# Reshaping a nanobody against a molybdopterin synthase subunit

The starting design is a nanobody that sits against the molybdopterin synthase sulfur carrier subunit from Aquabacterium through its CDR2 and CDR3 loops. Every structure and binding effect here is computed, not measured.

Target: MITIRYFASLREKLGDGDALALHELGTPTVGGVREALMARSPLHAEALAARAGIRVSCDHELCDDAHAVTERAEVAFFPPVTGG

Starting nanobody: EVQLVESGGGLVQAGDSLRLSCTASGRTLSDNSVAWFRQAPGKEREFVSVILLDIGIRDYADSVRGRFSISADSAKNTVYLQMNSLKPEDTAVYYCAVAGPYGIDKDEIGQSVQHWGQGTQVTVSS

A model of the two together, with the target as the first chain:
């Protein structure tokens, strides 16, 4: 199972996390994970929308939607940097 | 007020390893980002690595990825930079920096730095 974690304001909206099987993804990438989660509810779709500025990591390293995921990956979503 | 003290620098041979430490005093760094920057003679200060202390998310400059590893010990209020497979190009003064929460964008993090350390010299001879 791919482990999903939400932090900061996303955790307040969506809880501590979710889980996905690799076969639930349209593509085996972080972008595929985002799309599968967005399909779960209107709240997920709003919170994780591609242009919302939400940052993403895979296995504790900052990445982008193109990053490949494996069956045991941990993908995290968290808010953008606050300026200055 | 936060003060940052770097240590662990020195003179080593190419291929050697060093571990730098950055210890903060004045307050606990609970949800800040801590970054390492470096500056070689005649060059601009450049980003090396960052860790978001709250959630443990890390990033690295491409030039050091796979060779350097950043970590934290919250009990000691200390961040480490493990530098393996050192090259002469890594010769620089290394600075520890504290930025605000979730400051991880390597292109912008220098603008959000709240405190800089005084730096520690790393020299890698061929």
């Amino acid at each position: 199972m791919i482990t999903i974690r939400y932090f900061a304001s996303l955790r307040e909206k969506l809880g501590d996390g979710d889980a996905l099987a690799l076969h639930e993804l349209g593509t085996p990438t972080v972008g595929g994970v985002r799309e599968a989660l967005m399909a779960r509810s209107p709240l997920h779709a709003e919170a994780l929308a591609a242009r919302a500025g939400i940052r993403v990591s895979c296995d504790h390293e900052l990445c982008d939607d193109a990053h490949a995921v494996t069956e045991r990956a941990e993908v995290a979503f968290f808010p953008p940097v606050t300026g200055g | 007020e936060v003060q940052l003290v770097e240590s662990g620098g020195g003179l080593v041979q190419a291929g050697d390893s060093l571990r730098l430490s950055c210890t903060a005093s004045g307050r606990t760094l609970s949800d800040n980002s801590v970054a390492w920057f470096r500056q070689a003679p005649g060059k601009e200060r450049e980003f090396v690595s960052v860790i978001l202390l709250d959630i443990g998310i890390r990033d690295y400059a491409d030039s050091v990825r796979g060779r350097f590893s950043i970590s934290a010990d919250s009990a000691k209020n200390t961040v480490y930079l493990q530098m393996n497979s050192l090259k002469p190009e890594d010769t620089a003064v290394y600075y520890c920096a504290v930025a605000g929460p979730y400051g991880i964008d390597k292109d912008e993090i220098g603008q959000s730095v709240q405190h800089w350390g005084q730096g520690t010299q790393v020299t890698v001879s061929s």

Numbering runs sequentially along each chain, without an antibody scheme. The binder's Leu52, Ile55, Ile57, Tyr102 and Ile104 gather around target Phe78, a strand residue. Binder Arg58 pairs backbone to backbone with target loop residues His60 and Leu62, and framework Arg65 forms a salt bridge with target Glu61.

Each step mutates the baseline, the best nanobody so far, and is compared with it.

## Step 1

Binder Ile57 packs against target Ser57, His60, Leu62 and Phe78, and binder Tyr102 against target Ala8 and Phe78. What do I57R and Y102F do together?

Prediction: They give a poorer predicted binder with no reliable pose. Burying arginine's charge may be costly, but the lost tyrosine hydroxyl could also matter.

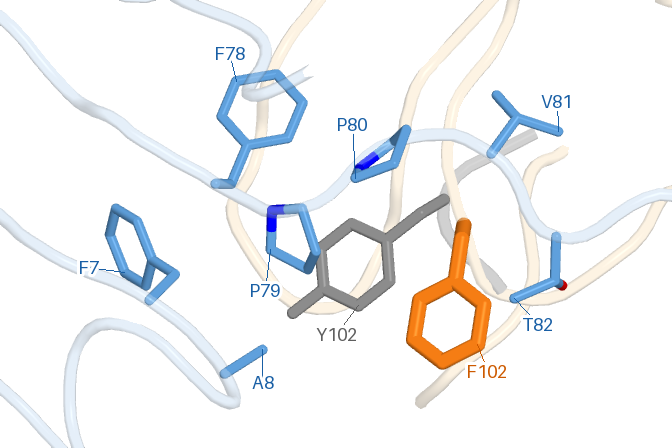
Y102F, overlaid on the earlier pose near target Ala8 and Phe78, with the old side chain gray, the new orange and target residues blue. Throughout, dashed lines are the polar contacts of just the one model drawn; the description keeps to bonds found in a majority of the models.

## Step 2

Binder Asp59 in CDR2 rests on target Leu62. How does D59E fare?

Prediction: The variant is a poorer predicted binder, and its placement is uncertain. The charge is unchanged, so the extra length may fit badly.

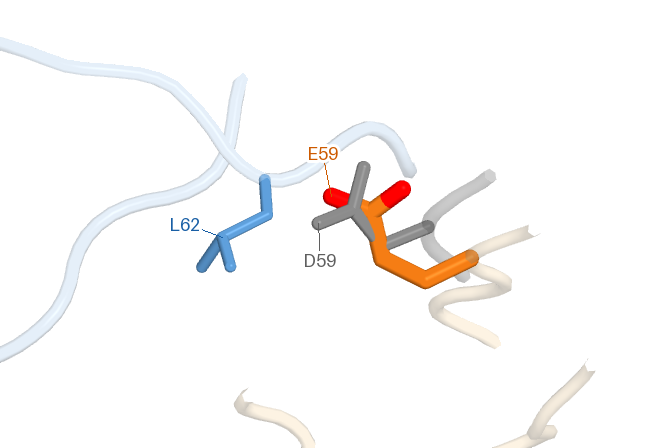
D59E beside target Leu62.

## Step 3

What follows from I57L, which swaps in an isomer where the binder touches target Ser57, His60, Leu62 and Phe78?

Prediction: A poorer predicted binder results, without a dependable pose. Leucine is similarly hydrophobic but branches farther from the backbone, suggesting that shape matters here.

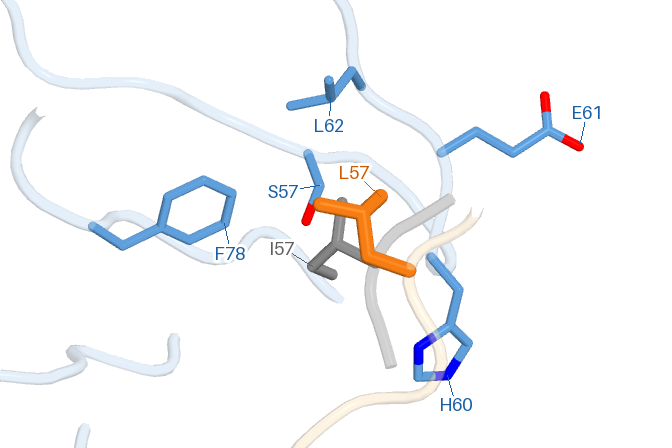
I57L among target Ser57, His60, Leu62 and Phe78.

## Step 4

Binder Gly103 in CDR3 only grazes target Val81. What does G103R change?

Prediction: It makes a better predicted binder and becomes the baseline. Arg103 packs against Val81, probably using its long hydrocarbon stem to cover surface that glycine cannot.

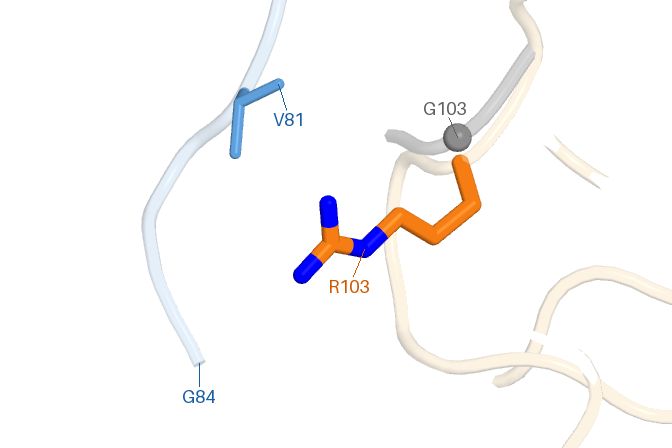
G103R near target Val81 and Gly84.

## Step 5

Binder Arg58 hydrogen bonds to the backbone of target His60 and Leu62, while binder Lys106 has no lasting contact. What comes of R58K with K106R?

Prediction: This is a far poorer predicted binder that cannot be placed confidently. Both swaps preserve charge, so charge alone seems insufficient, though neither can be blamed separately.

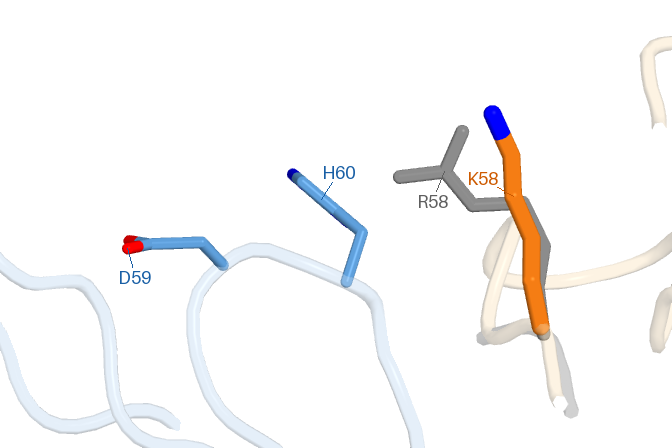
R58K near target Asp59 and His60.

## Step 6

Binder Ile57 lies against target Phe78 and its neighbors, Arg103 against target Val81, and Ile104 against target Leu62. What is the effect of I57V, R103K and I104K?

Prediction: The trio yields a poorer predicted binder with no trustworthy pose. A smaller residue at 57 or a charge at 104 could disrupt hydrophobic packing.

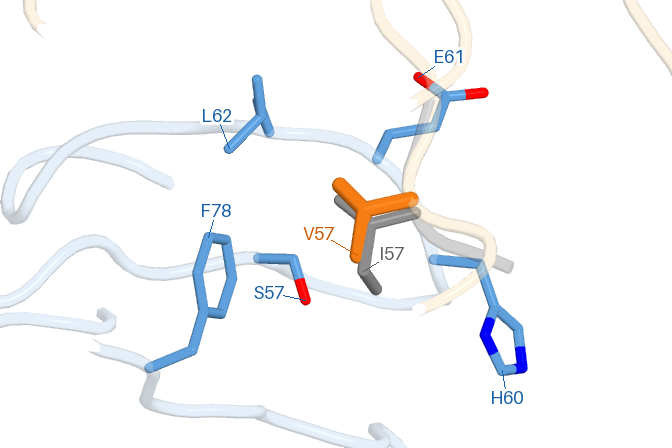
I57V among target Ser57, His60, Leu62 and Phe78.

## Step 7

Binder Gly56 in CDR2 makes only glancing contact with target His60. How does G56D compare?

Prediction: The new design is a better predicted binder and is carried forward. Asp56 packs on His60 and makes a backbone hydrogen bond to it, plausibly securing CDR2 against this loop.

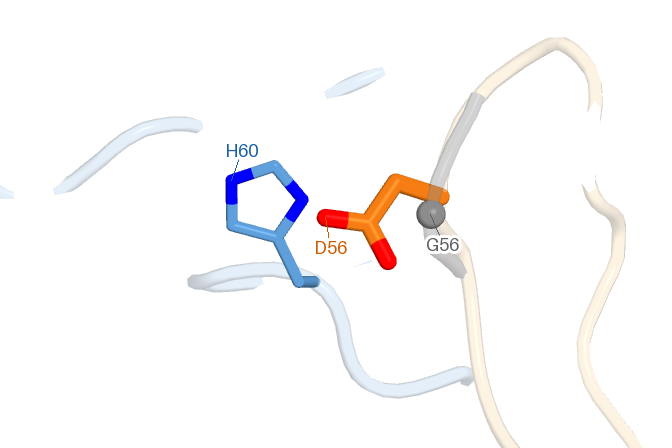
G56D beside target His60.

## Step 8

Binder Asp56 contacts target His60, Arg58 pairs with the target backbone, and Tyr102 covers target Ala8, Phe78 and Val81. What happens with D56N, R58K and Y102D?

Prediction: Together they make a much poorer predicted binder. The backbone bonds survive, but Asn56 stops packing on His60, Asp102 keeps only Val81, and binder Leu52 leaves Phe78. Lost packing is a likely cause.

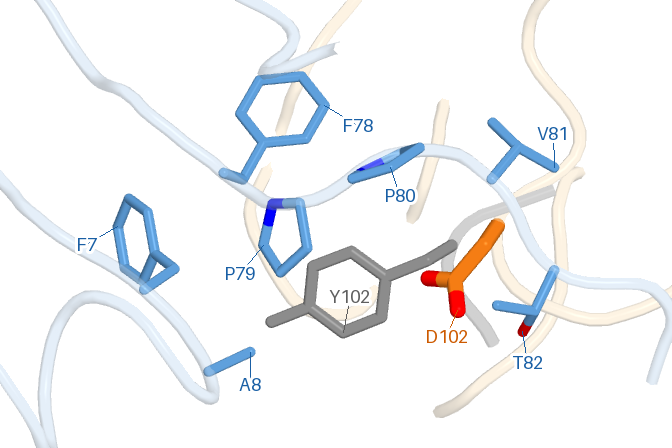
Y102D near target Ala8, Phe78 and Val81.

## Step 9

Binder Leu52 touches target Phe78, and binder Arg58 pairs with target His60 and Leu62. Where do L52I and R58Y lead?

Prediction: They lead to a better predicted binder, the next baseline. Ile52 keeps Phe78, while Tyr58 retains the pairing and packs on target His60 and Glu61. Binder Ile55 leaves Phe78, but Ile57 and Tyr102 reach target Phe7, and Arg103 bonds to the backbone of target Gly83. Broader packing may explain the gain, which the mutations share.

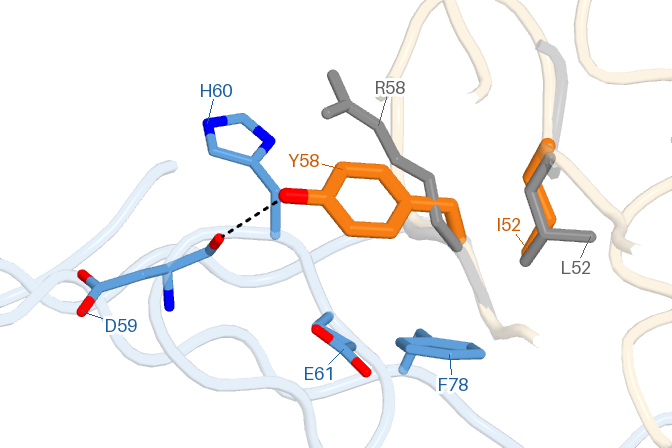
R58Y and L52I with target His60, Glu61 and Phe78.

## Step 10

Binder Asn32 in CDR1 has no stable contact, Tyr58 lies on target His60 and Glu61, and Arg103 packs on target Val81 and Gly84 and bonds to the Gly83 and Gly84 backbone. What do N32Y, Y58K and R103Y do?

Prediction: The result is a far poorer predicted binder. Tyr32 finds no partner, Lys58 keeps only the backbone pairing, and Tyr103 packs on Val81 and Gly83 without hydrogen bonds. Binder Ile55 regains target Phe78, but Tyr102 loses it, and both Ile57 and Tyr102 leave target Phe7. These losses probably add up.

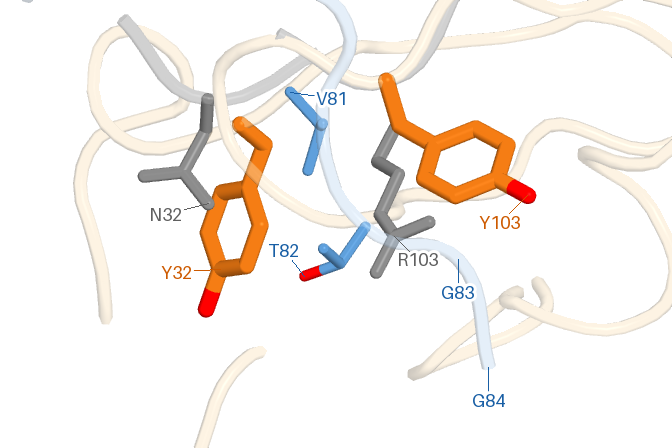
R103Y and N32Y, with target Val81, Gly83 and Gly84.

## Step 11

Binder Tyr58 holds the target's His60 loop, Arg103 holds its tail, and Gln111 in CDR3 has no steady partner. What about Y58K, R103Y and Q111D?

Prediction: This too is a much poorer predicted binder. Lys58 loses the ring's packing, Tyr103 touches only target Val81, and Asp111 stays free. The mutations shared with step 10 are the likeliest causes.

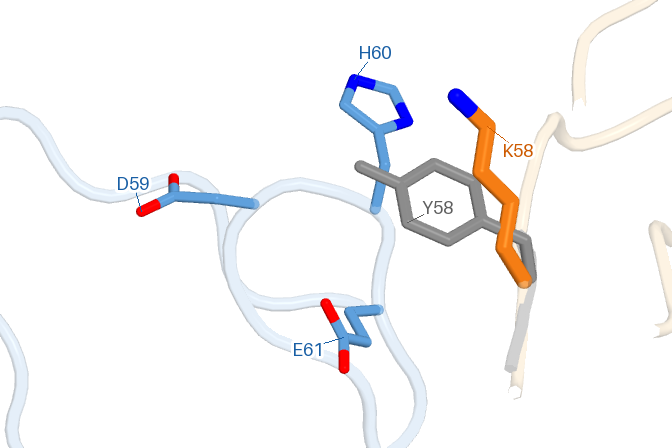
Y58K near target His60 and Glu61.

## Step 12

Binder Asn32 makes no persistent target contact. What does N32Y do alone?

Prediction: It gives a poorer predicted binder. Tyr32 remains unengaged, yet binder Ile57 and Tyr102 lose target Phe7, while Ile55 gains target Phe78 and Asp56 packs on target His60. The bulky ring may shift the binding loops indirectly.

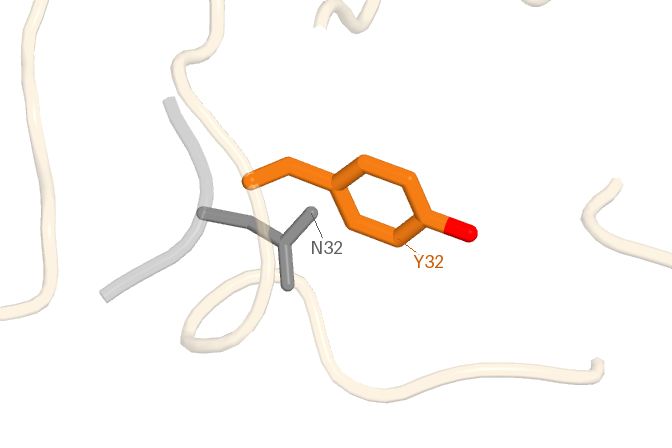
N32Y, with no target residue close enough to draw.

## Step 13

Binder Tyr58 packs on target His60 and Glu61, Arg103 grips the target's tail, and Lys106 has no regular contact. How do Y58K, R103Y and K106R fare?

Prediction: A far poorer predicted binder emerges. Tyr103 touches target Val81 and bonds to the Gly84 backbone, and Arg106 stays free. Packing at 58 and the Ile57 and Tyr102 contacts with target Phe7 disappear, so backbone pairing apparently cannot replace them.

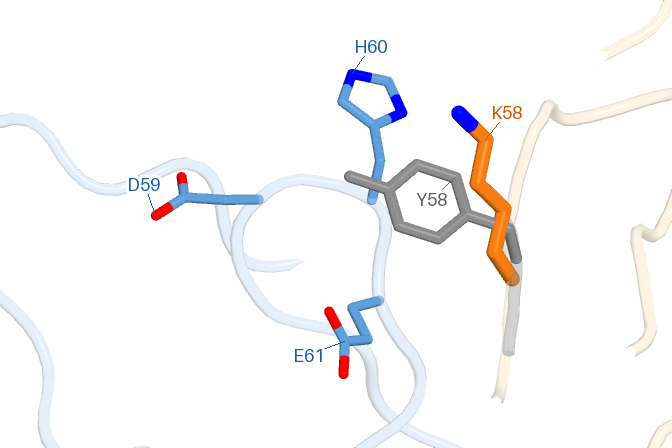
Y58K beside target Asp59, His60 and Glu61.

## Step 14

Binder Leu53 in CDR2 and Gln111 lack steady contacts, and Pro101 in CDR3 just brushes target Val81. What results from L53V, P101D and Q111G?

Prediction: The combination is a better predicted binder and takes over as baseline. None of the three gains a contact. Binder Asp56 packs on target His60 again, and Arg103 loses its bond to target Gly83. The contacts do not explain the improvement.

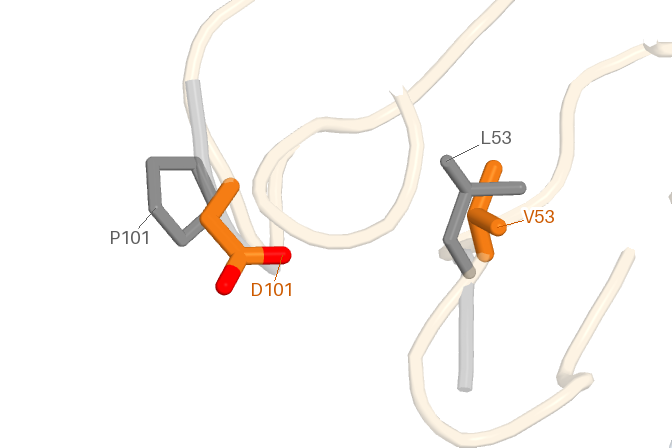
P101D and L53V, with no target residue within drawing range.

## Step 15

Binder Tyr102 spans target Phe7, Ala8, Phe78 and Val81. What does Y102G do?

Prediction: It produces a poorer predicted binder. Gly102 merely skims Val81, presumably leaving bare the nonpolar patch that the ring covers.

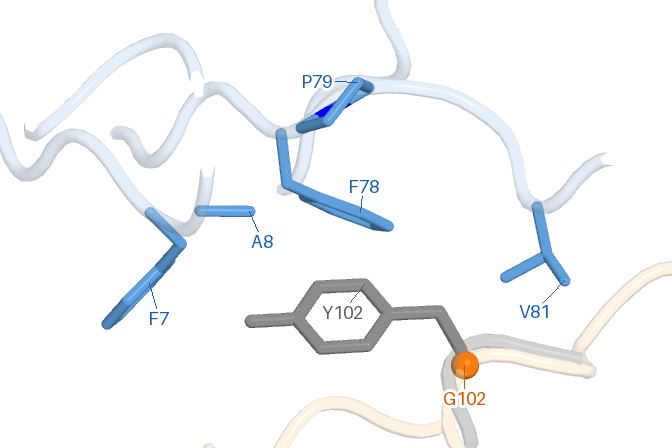
Y102G facing target Phe7, Ala8, Phe78 and Val81.

## Step 16

Binder Tyr58 packs on target His60 and Glu61, Asp59 rests on target Leu62 near Glu61's like charge, and Glu108 in CDR3 has no steady contact. What follows from Y58N, D59N and E108P?

Prediction: The variant is a much poorer predicted binder. Asn59 keeps Leu62 and removes the like charge, and Asn58 adds a bond to the His60 backbone. However, packing at 58 vanishes and binder Tyr102 leaves target Phe7. Those losses may dominate, or Pro108, still without contacts, may distort CDR3.

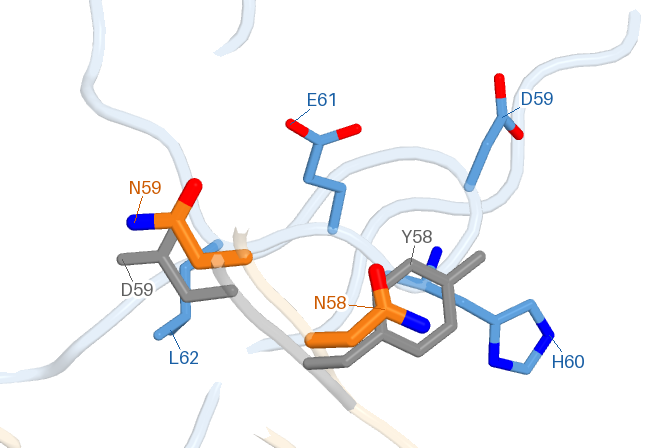
Y58N and D59N along target Asp59, His60, Glu61 and Leu62.

## What the predictions favor

The best design comes from step 14 and carries L52I, L53V, G56D, R58Y, P101D, G103R and Q111G. It is a far better predicted binder than the start, with a confidently modelled interface.

Final nanobody: EVQLVESGGGLVQAGDSLRLSCTASGRTLSDNSVAWFRQAPGKEREFVSVIIVDIDIYDYADSVRGRFSISADSAKNTVYLQMNSLKPEDTAVYYCAVAGDYRIDKDEIGGSVQHWGQGTQVTVSS

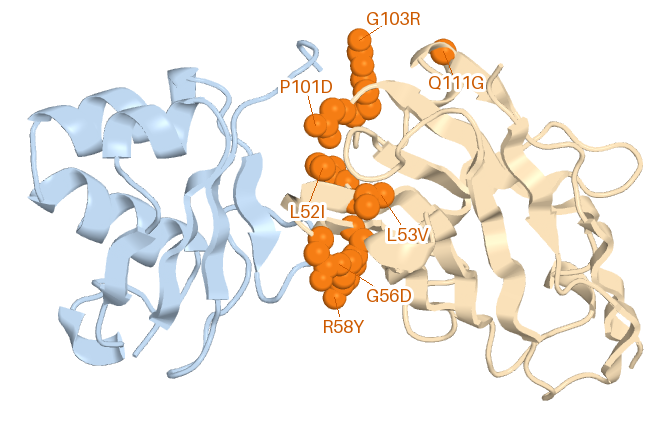
The final complex, with the target pale blue, the binder pale orange and side chains that differ from the start as orange spheres.

The predictions favor hydrophobic cover over target Phe7, Phe78 and Leu62, supplied by binder Ile52, Ile55, Ile57 and Ile104, with Tyr102 extending it to target Ala8 and Val81. Along the target's His60 loop, they favor backbone pairing supported by side-chain packing from binder Asp56 and Tyr58.

Around this core, binder Tyr60 packs on target Glu61, Arg65 forms a salt bridge with it, and Asp105 forms another with target Arg55, though none of these is varied. Arginine is preferred to glycine at binder position 103, although it is not among the final interface's main contacts.

Single mutations argue against leucine at binder position 57, glutamate at 59, glycine at 102 and tyrosine at 32. Lysine or asparagine at 58, tyrosine at 103 and charges at 57, 102 or 104 also look unfavorable, but that evidence comes only from combined mutations.